Sequence variants of a minibinder against a PemK/MazF family toxin

The target was a type II toxin-antitoxin system PemK/MazF family toxin from Actinomycetes.

Target sequence: MRTPVRGEVYFVDLGAELGRKPFAVVSNNHRNRNLSTVLAVRITTTNRNTHIETVVPLGSDCGPLAGWVLCDDVEKLWRDELTAPAGALGPYTMAAVNAGLRAALAL

Starting binder sequence: LVESNQTPAQTFERVFKEALEAKGLGEIDEPEKAYKAFEVLWDTFDKIAAEFEKMGLPPAAFAELREAVEKSRGIIIKKYIDIKAKQ

Co-folded model of the target and the binder:
Amino acid sequence: MRTPVRGEVYFVDLGAELGRKPFAVVSNNHRNRNLSTVLAVRITTTNRNTHIETVVPLGSDCGPLAGWVLCDDVEKLWRDELTAPAGALGPYTMAAVNAGLRAALAL
Amino acid sequence: LVESNQTPAQTFERVFKEALEAKGLGEIDEPEKAYKAFEVLWDTFDKIAAEFEKMGLPPAAFAELREAVEKSRGIIIKKYIDIKAKQ
């Protein structure tokens, strides 16, 4: 198992009620290598707020991934929970995610 | 923080509940309260893990602590999702 890289997407099991959800890693790679947790944002296919700066549609540069990245839903996950790769965000989608994170964190 | 008759997982559950109550987070009914609850969750984990690490925490006890943290994390995530679904 290799260290998760910023922009990679993994399915993470959130328990019986929530099930498996896809998360995009957004923490910097130095942190990803050196700490036991990562920071990630959830991807959803059930979005009701499509015109909010923190809600970023997955572009064509994300391969088969579909849905929206919820940049205000930042979660801390154990690094070793990231065992089921689901793909990666492409560069244009990642740029929009960076903007969404700045908006969510008032940076 | 540590009580002699409690496991790390039991300590987490007690201290986390007490910290939420102290911050007025007994009910999580808006997104900002969910964010604050996550902060309390990880702060509580960090403090408890640090204390039990000094005592030579065995791997099994750490695994139980981690499961307690994951359970509470799931509860907060569920509340957050439900709040957003109603907006």

All structures and binding effects described here were computed, and none was measured.

Once Y35→N was introduced in its second helix, the design became a far weaker predicted binder. Binder Y35 had rested against D72, in a target loop, and hydrogen-bonded to its backbone. With asparagine, no reliable binding mode emerged, possibly because the short amide lacked the reach and surface of the ring. The starting design remained the parent sequence.

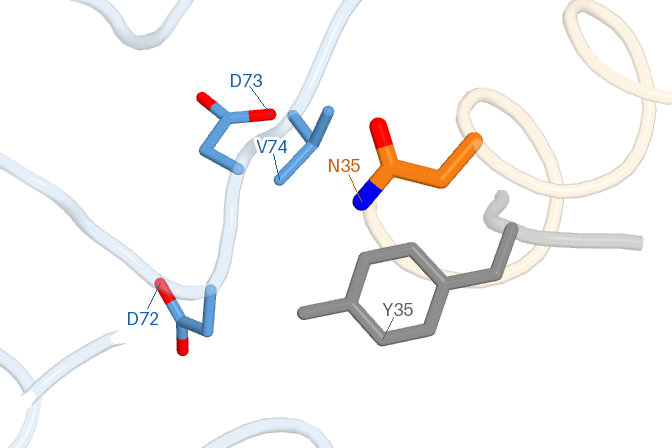
Y35→N beside target D72, D73 and V74, with the old side chain in gray, the new one in orange and target residues in blue. Throughout, dashed lines are the polar contacts of just the one model drawn; the text counts only contacts that most of the models share.

The Y35→K variant was expected to bind the target much more weakly than the parent sequence. Lysine could in principle have paired with the acidic target D72, yet the binder could not be placed with confidence. Together with the asparagine result, this suggested that neither polarity nor a complementary charge could replace the tyrosine ring.

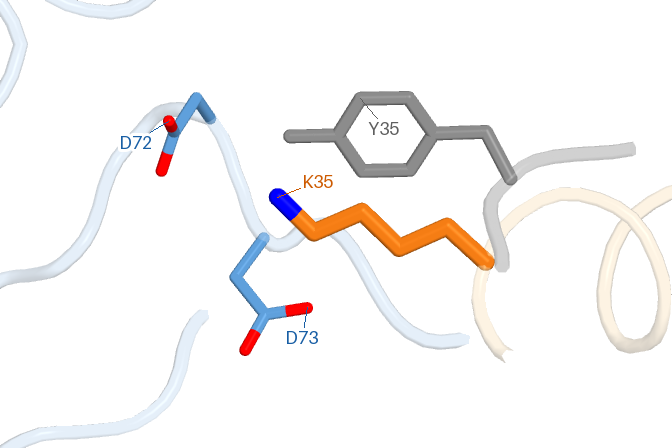
Y35→K with target D72 and D73.

Once W42→Y was introduced in the second helix, the modelled interaction weakened sharply. Binder W42 had lain against the target strand residues T37, K76 and W78, whereas the variant had no well-defined position. Tyrosine is also aromatic, but its smaller ring probably could not cover the surface spanned by the indole.

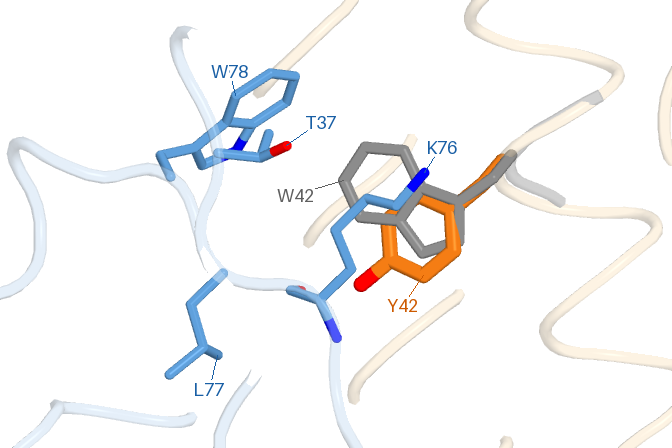
W42→Y, superimposed on the parent pose, with target T37, K76, L77 and W78.

Against the parent sequence, the R73→M variant lost heavily on predicted affinity. From the third helix, binder R73 had donated a hydrogen bond to the backbone of target K76 and formed a salt bridge with target E81. Methionine is long and flexible but can supply neither interaction, which may explain why no convincing complex was obtained.

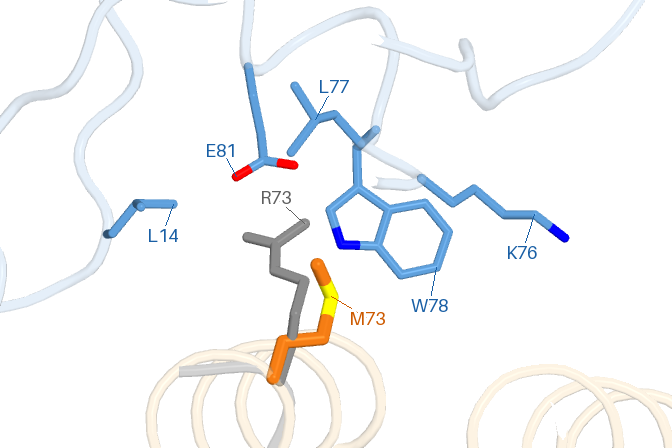
R73→M, overlaid on the parent pose, with target L14, K76, W78 and E81.

Owing to I77→E, also in the third helix, the predicted complex weakened. Binder I77 had made nonpolar contact with target L14, L18 and E75. The variant's placement was uncertain, but a carboxylate would plausibly be unwelcome between leucines and another acid.

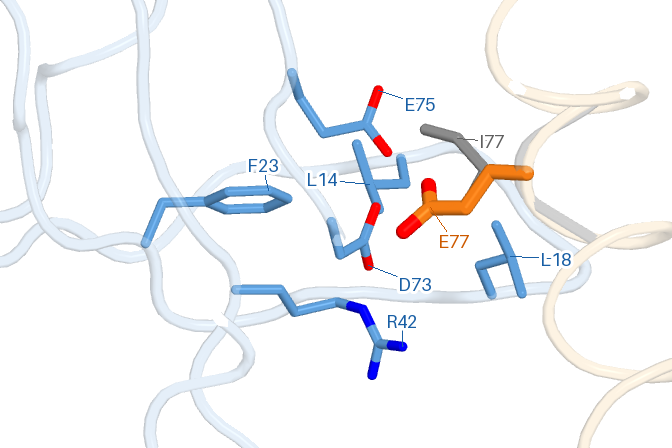
I77→E, laid onto the parent pose, with target L14, L18, F23, R42, D73 and E75.

Versus the parent sequence, F38→K was predicted to bind far better. Binder F38, in the second helix, had only leaned against target E75. Lysine preserved that contact and added salt bridges to target D73 and E75, so the gain likely came from giving this acidic patch a positive partner. The variant became the parent sequence.

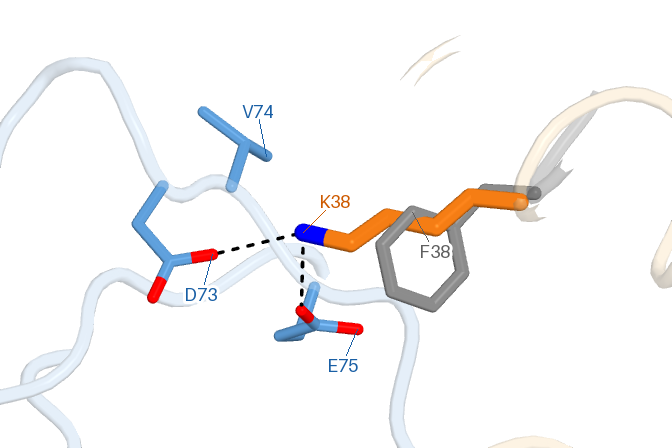
F38→K with target D73, V74 and E75.

Once K86→A was introduced near the end of the third helix, the design became a tighter predicted binder. Neither residue made lasting contact with the target, and binder Y35 lost its hydrogen bond to the backbone of target D72, so the contacts did not explain the gain. The mutation was carried forward with F38→K.

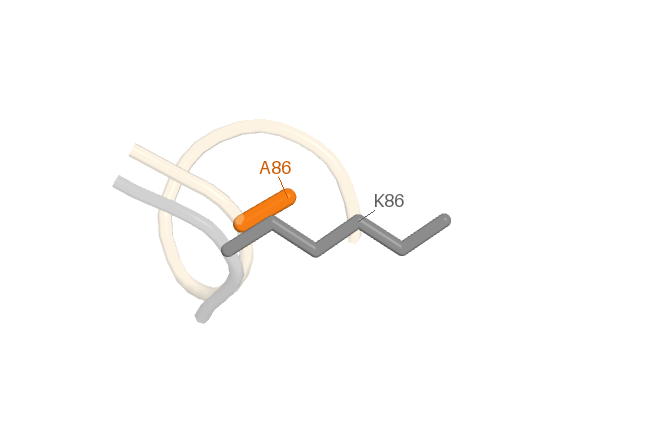
K86→A, with no target residue near enough to be drawn.

The V69→L variant was expected to bind about as tightly as the parent sequence. Binder V69, in the third helix, had sat against target W78, whereas leucine only grazed it. The larger side chain apparently offered no better fit, and valine was retained.

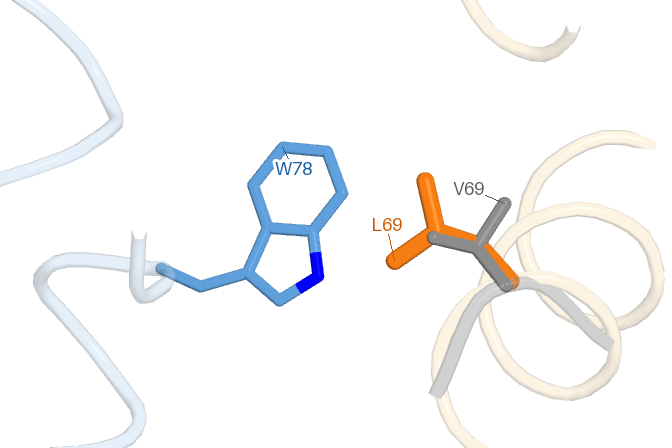
V69→L with target W78.

Once R66→M was introduced in the third helix, the computed interaction weakened greatly. Binder R66 had lain along target W78 while forming a salt bridge with target D80, and the variant yielded no dependable arrangement. Methionine can imitate the aliphatic stem of arginine but not its charged tip, which pointed to the salt bridge as a likely loss.

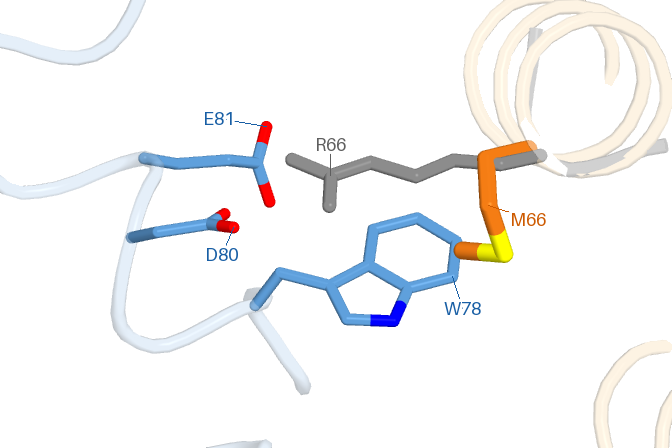
R66→M, superimposed on the parent pose, with target W78, D80 and E81.

Against the parent sequence, the R66→W variant lost by a wide margin on predicted affinity. An indole might have stacked on target W78, but no trustworthy binding mode supported this. Aromatic bulk seemed a poor substitute for pairing with target D80.

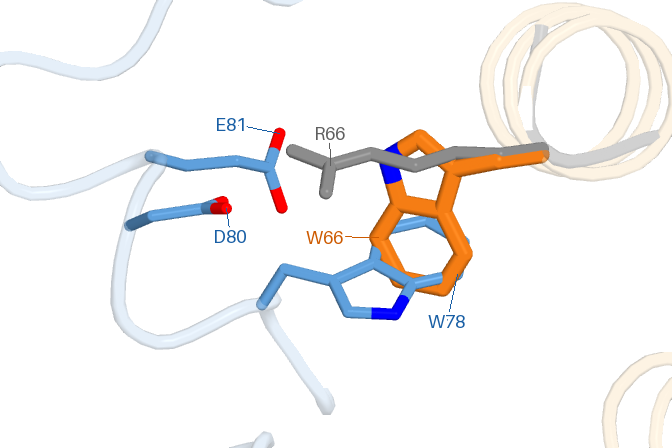
R66→W, overlaid on the parent pose, with target W78, D80 and E81.

Owing to R66→T, the modelled complex weakened severely, and the binder's position was again unresolved. Short, neutral threonine presumably gave up both the reach along target W78 and the attraction to target D80. Its β-branched shape is also less suited to a helix.

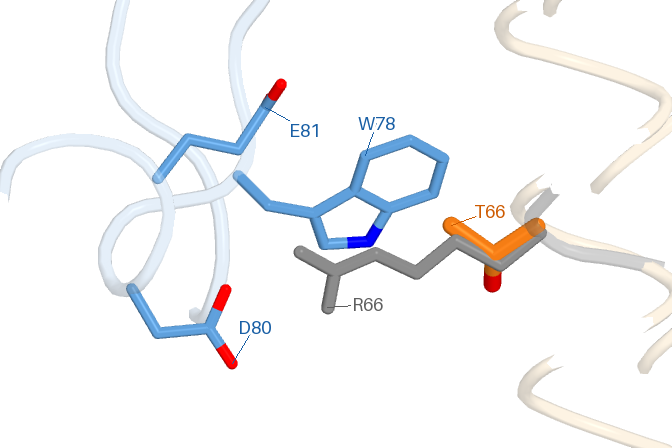
R66→T, laid onto the parent pose, with target W78, D80 and E81.

Versus the parent sequence, K38→Y was predicted to bind far worse. Tyrosine still touched target E75 and formed hydrogen bonds to it and to the backbone of target K76, but the salt bridges to target D73 and E75 disappeared. Since phenylalanine and tyrosine both fell well short of lysine, charge appeared to matter more here than ring contact or neutral hydrogen bonds.

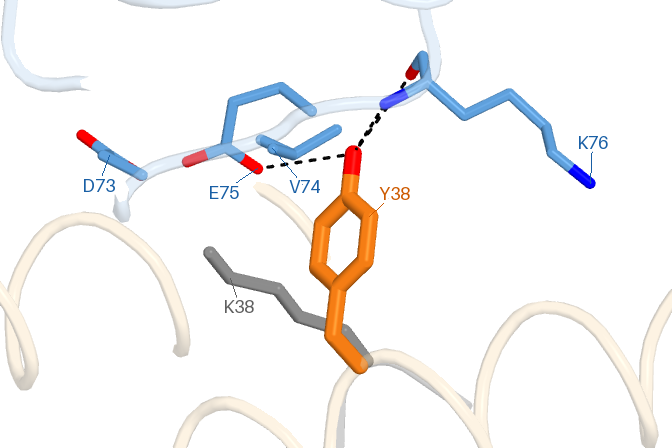
K38→Y with target D73, V74, E75 and K76.

Once I81→K was introduced in the third helix, the design became a weaker predicted binder. Isoleucine had rested against target R42. Lysine kept that contact and reached target L18, but brought its positive charge close to target K21 and R42. Repulsion probably outweighed both the added packing and the return of the hydrogen bond from binder Y35 to the backbone of target D72.

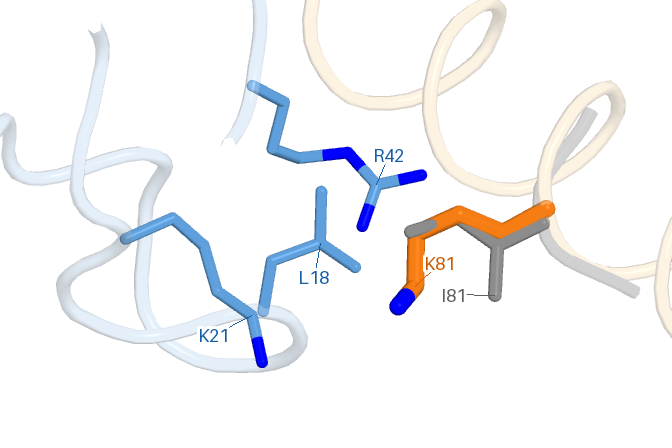
I81→K with target L18, K21 and R42.

The E70→K variant was expected to bind the target more tightly than the parent sequence. Binder E70, in the third helix, had touched target W78 while holding its negative charge near target E81. Lysine packed against both without forming a salt bridge, suggesting that relief of repulsion contributed. Elsewhere, binder Y35 regained its hydrogen bond to the backbone of target D72, and binder I81 met target L18. The mutation joined the parent sequence.

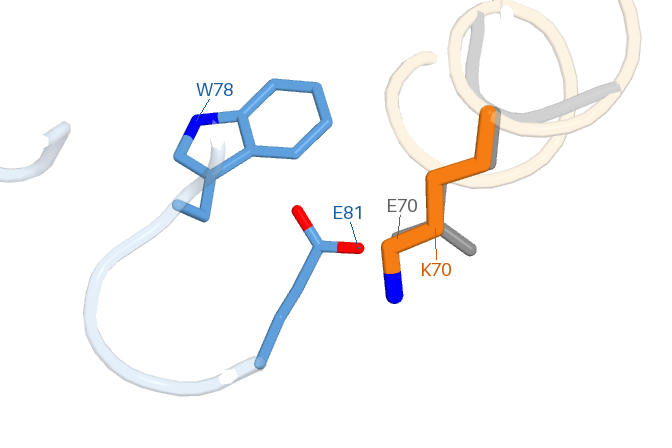
E70→K with target W78 and E81.

Once R73→V was introduced, the predicted interaction weakened. Valine merely brushed target L14 and E75, giving up arginine's bonds to target E81 and the K76 backbone. Binder R66 and K70 formed salt bridges with target E81 instead, although binder E67 now lay near that like charge. Packing was also lost between binder W42, I77 and K78 and target T37, L14 and L18, respectively. As with methionine, the result suggested that arginine's polar contacts helped seat the binder.

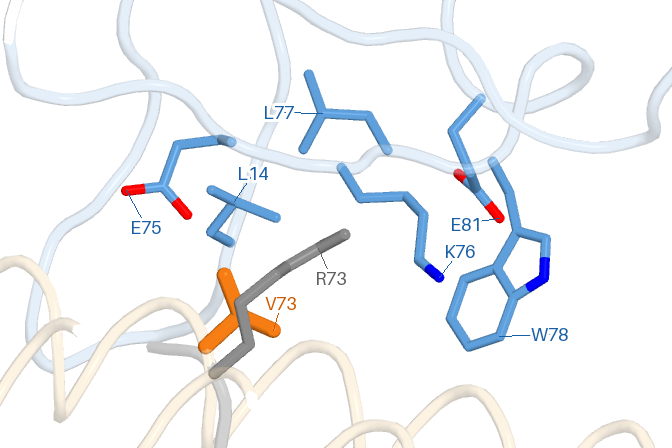
R73→V with target L14, E75, K76 and E81.

Against the parent sequence, the R66→L variant lost on predicted affinity. Leucine maintained contact with target W78 but could not form the salt bridge with target D80, consistent with a need for charge at this position. The decline was smaller than for the other R66 mutations, but the parent sequence now carried K70, so the difference could not be assigned to leucine alone.

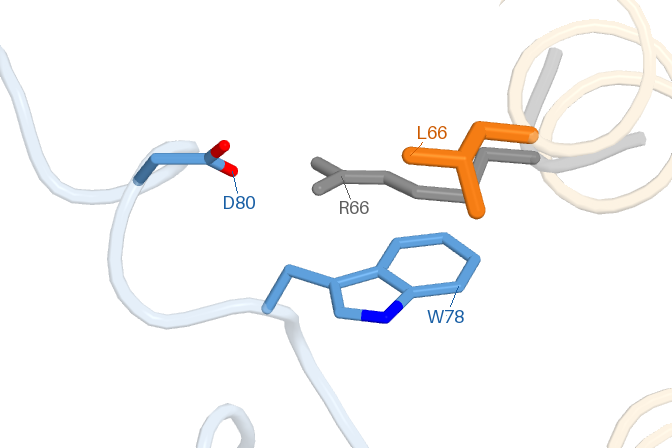
R66→L with target W78 and D80.

The best design combined F38→K, E70→K and K86→A. It had a confidently modelled interface and was predicted to bind far better than the starting design.

Final binder sequence: LVESNQTPAQTFERVFKEALEAKGLGEIDEPEKAYKAKEVLWDTFDKIAAEFEKMGLPPAAFAELREAVKKSRGIIIKKYIDIKAAQ

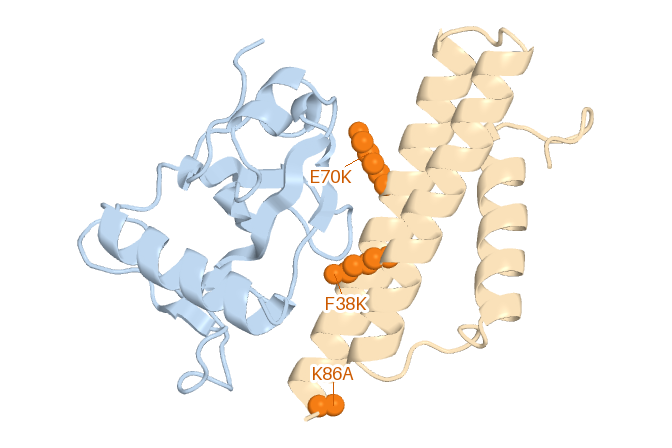
The final complex, with the target in pale blue, the binder in pale orange and side chains that differ from the start as orange spheres.

Overall, the predictions favored positive binder side chains opposite the target's acidic residues: K38 at target D73 and E75, R66 at target D80, and K70 and R73 near target E81, with R73 also bonding to the backbone of target K76. They favored large aromatic groups at binder Y35, beside target D72, and at binder W42, across target T37, K76 and W78. Nonpolar side chains suited binder I77 and I81 near target L18, while either valine or leucine served at binder position 69. Binder F45, K78 and Y80 also contacted the target but were not varied, and the preference for alanine at binder position 86 remained unexplained. The predictions disfavored shrinking or removing the rings at binder positions 35 and 42, neutral residues at 38, 66 and 73, acids at 70 and 77, and a positive charge at 81, where the target itself was basic.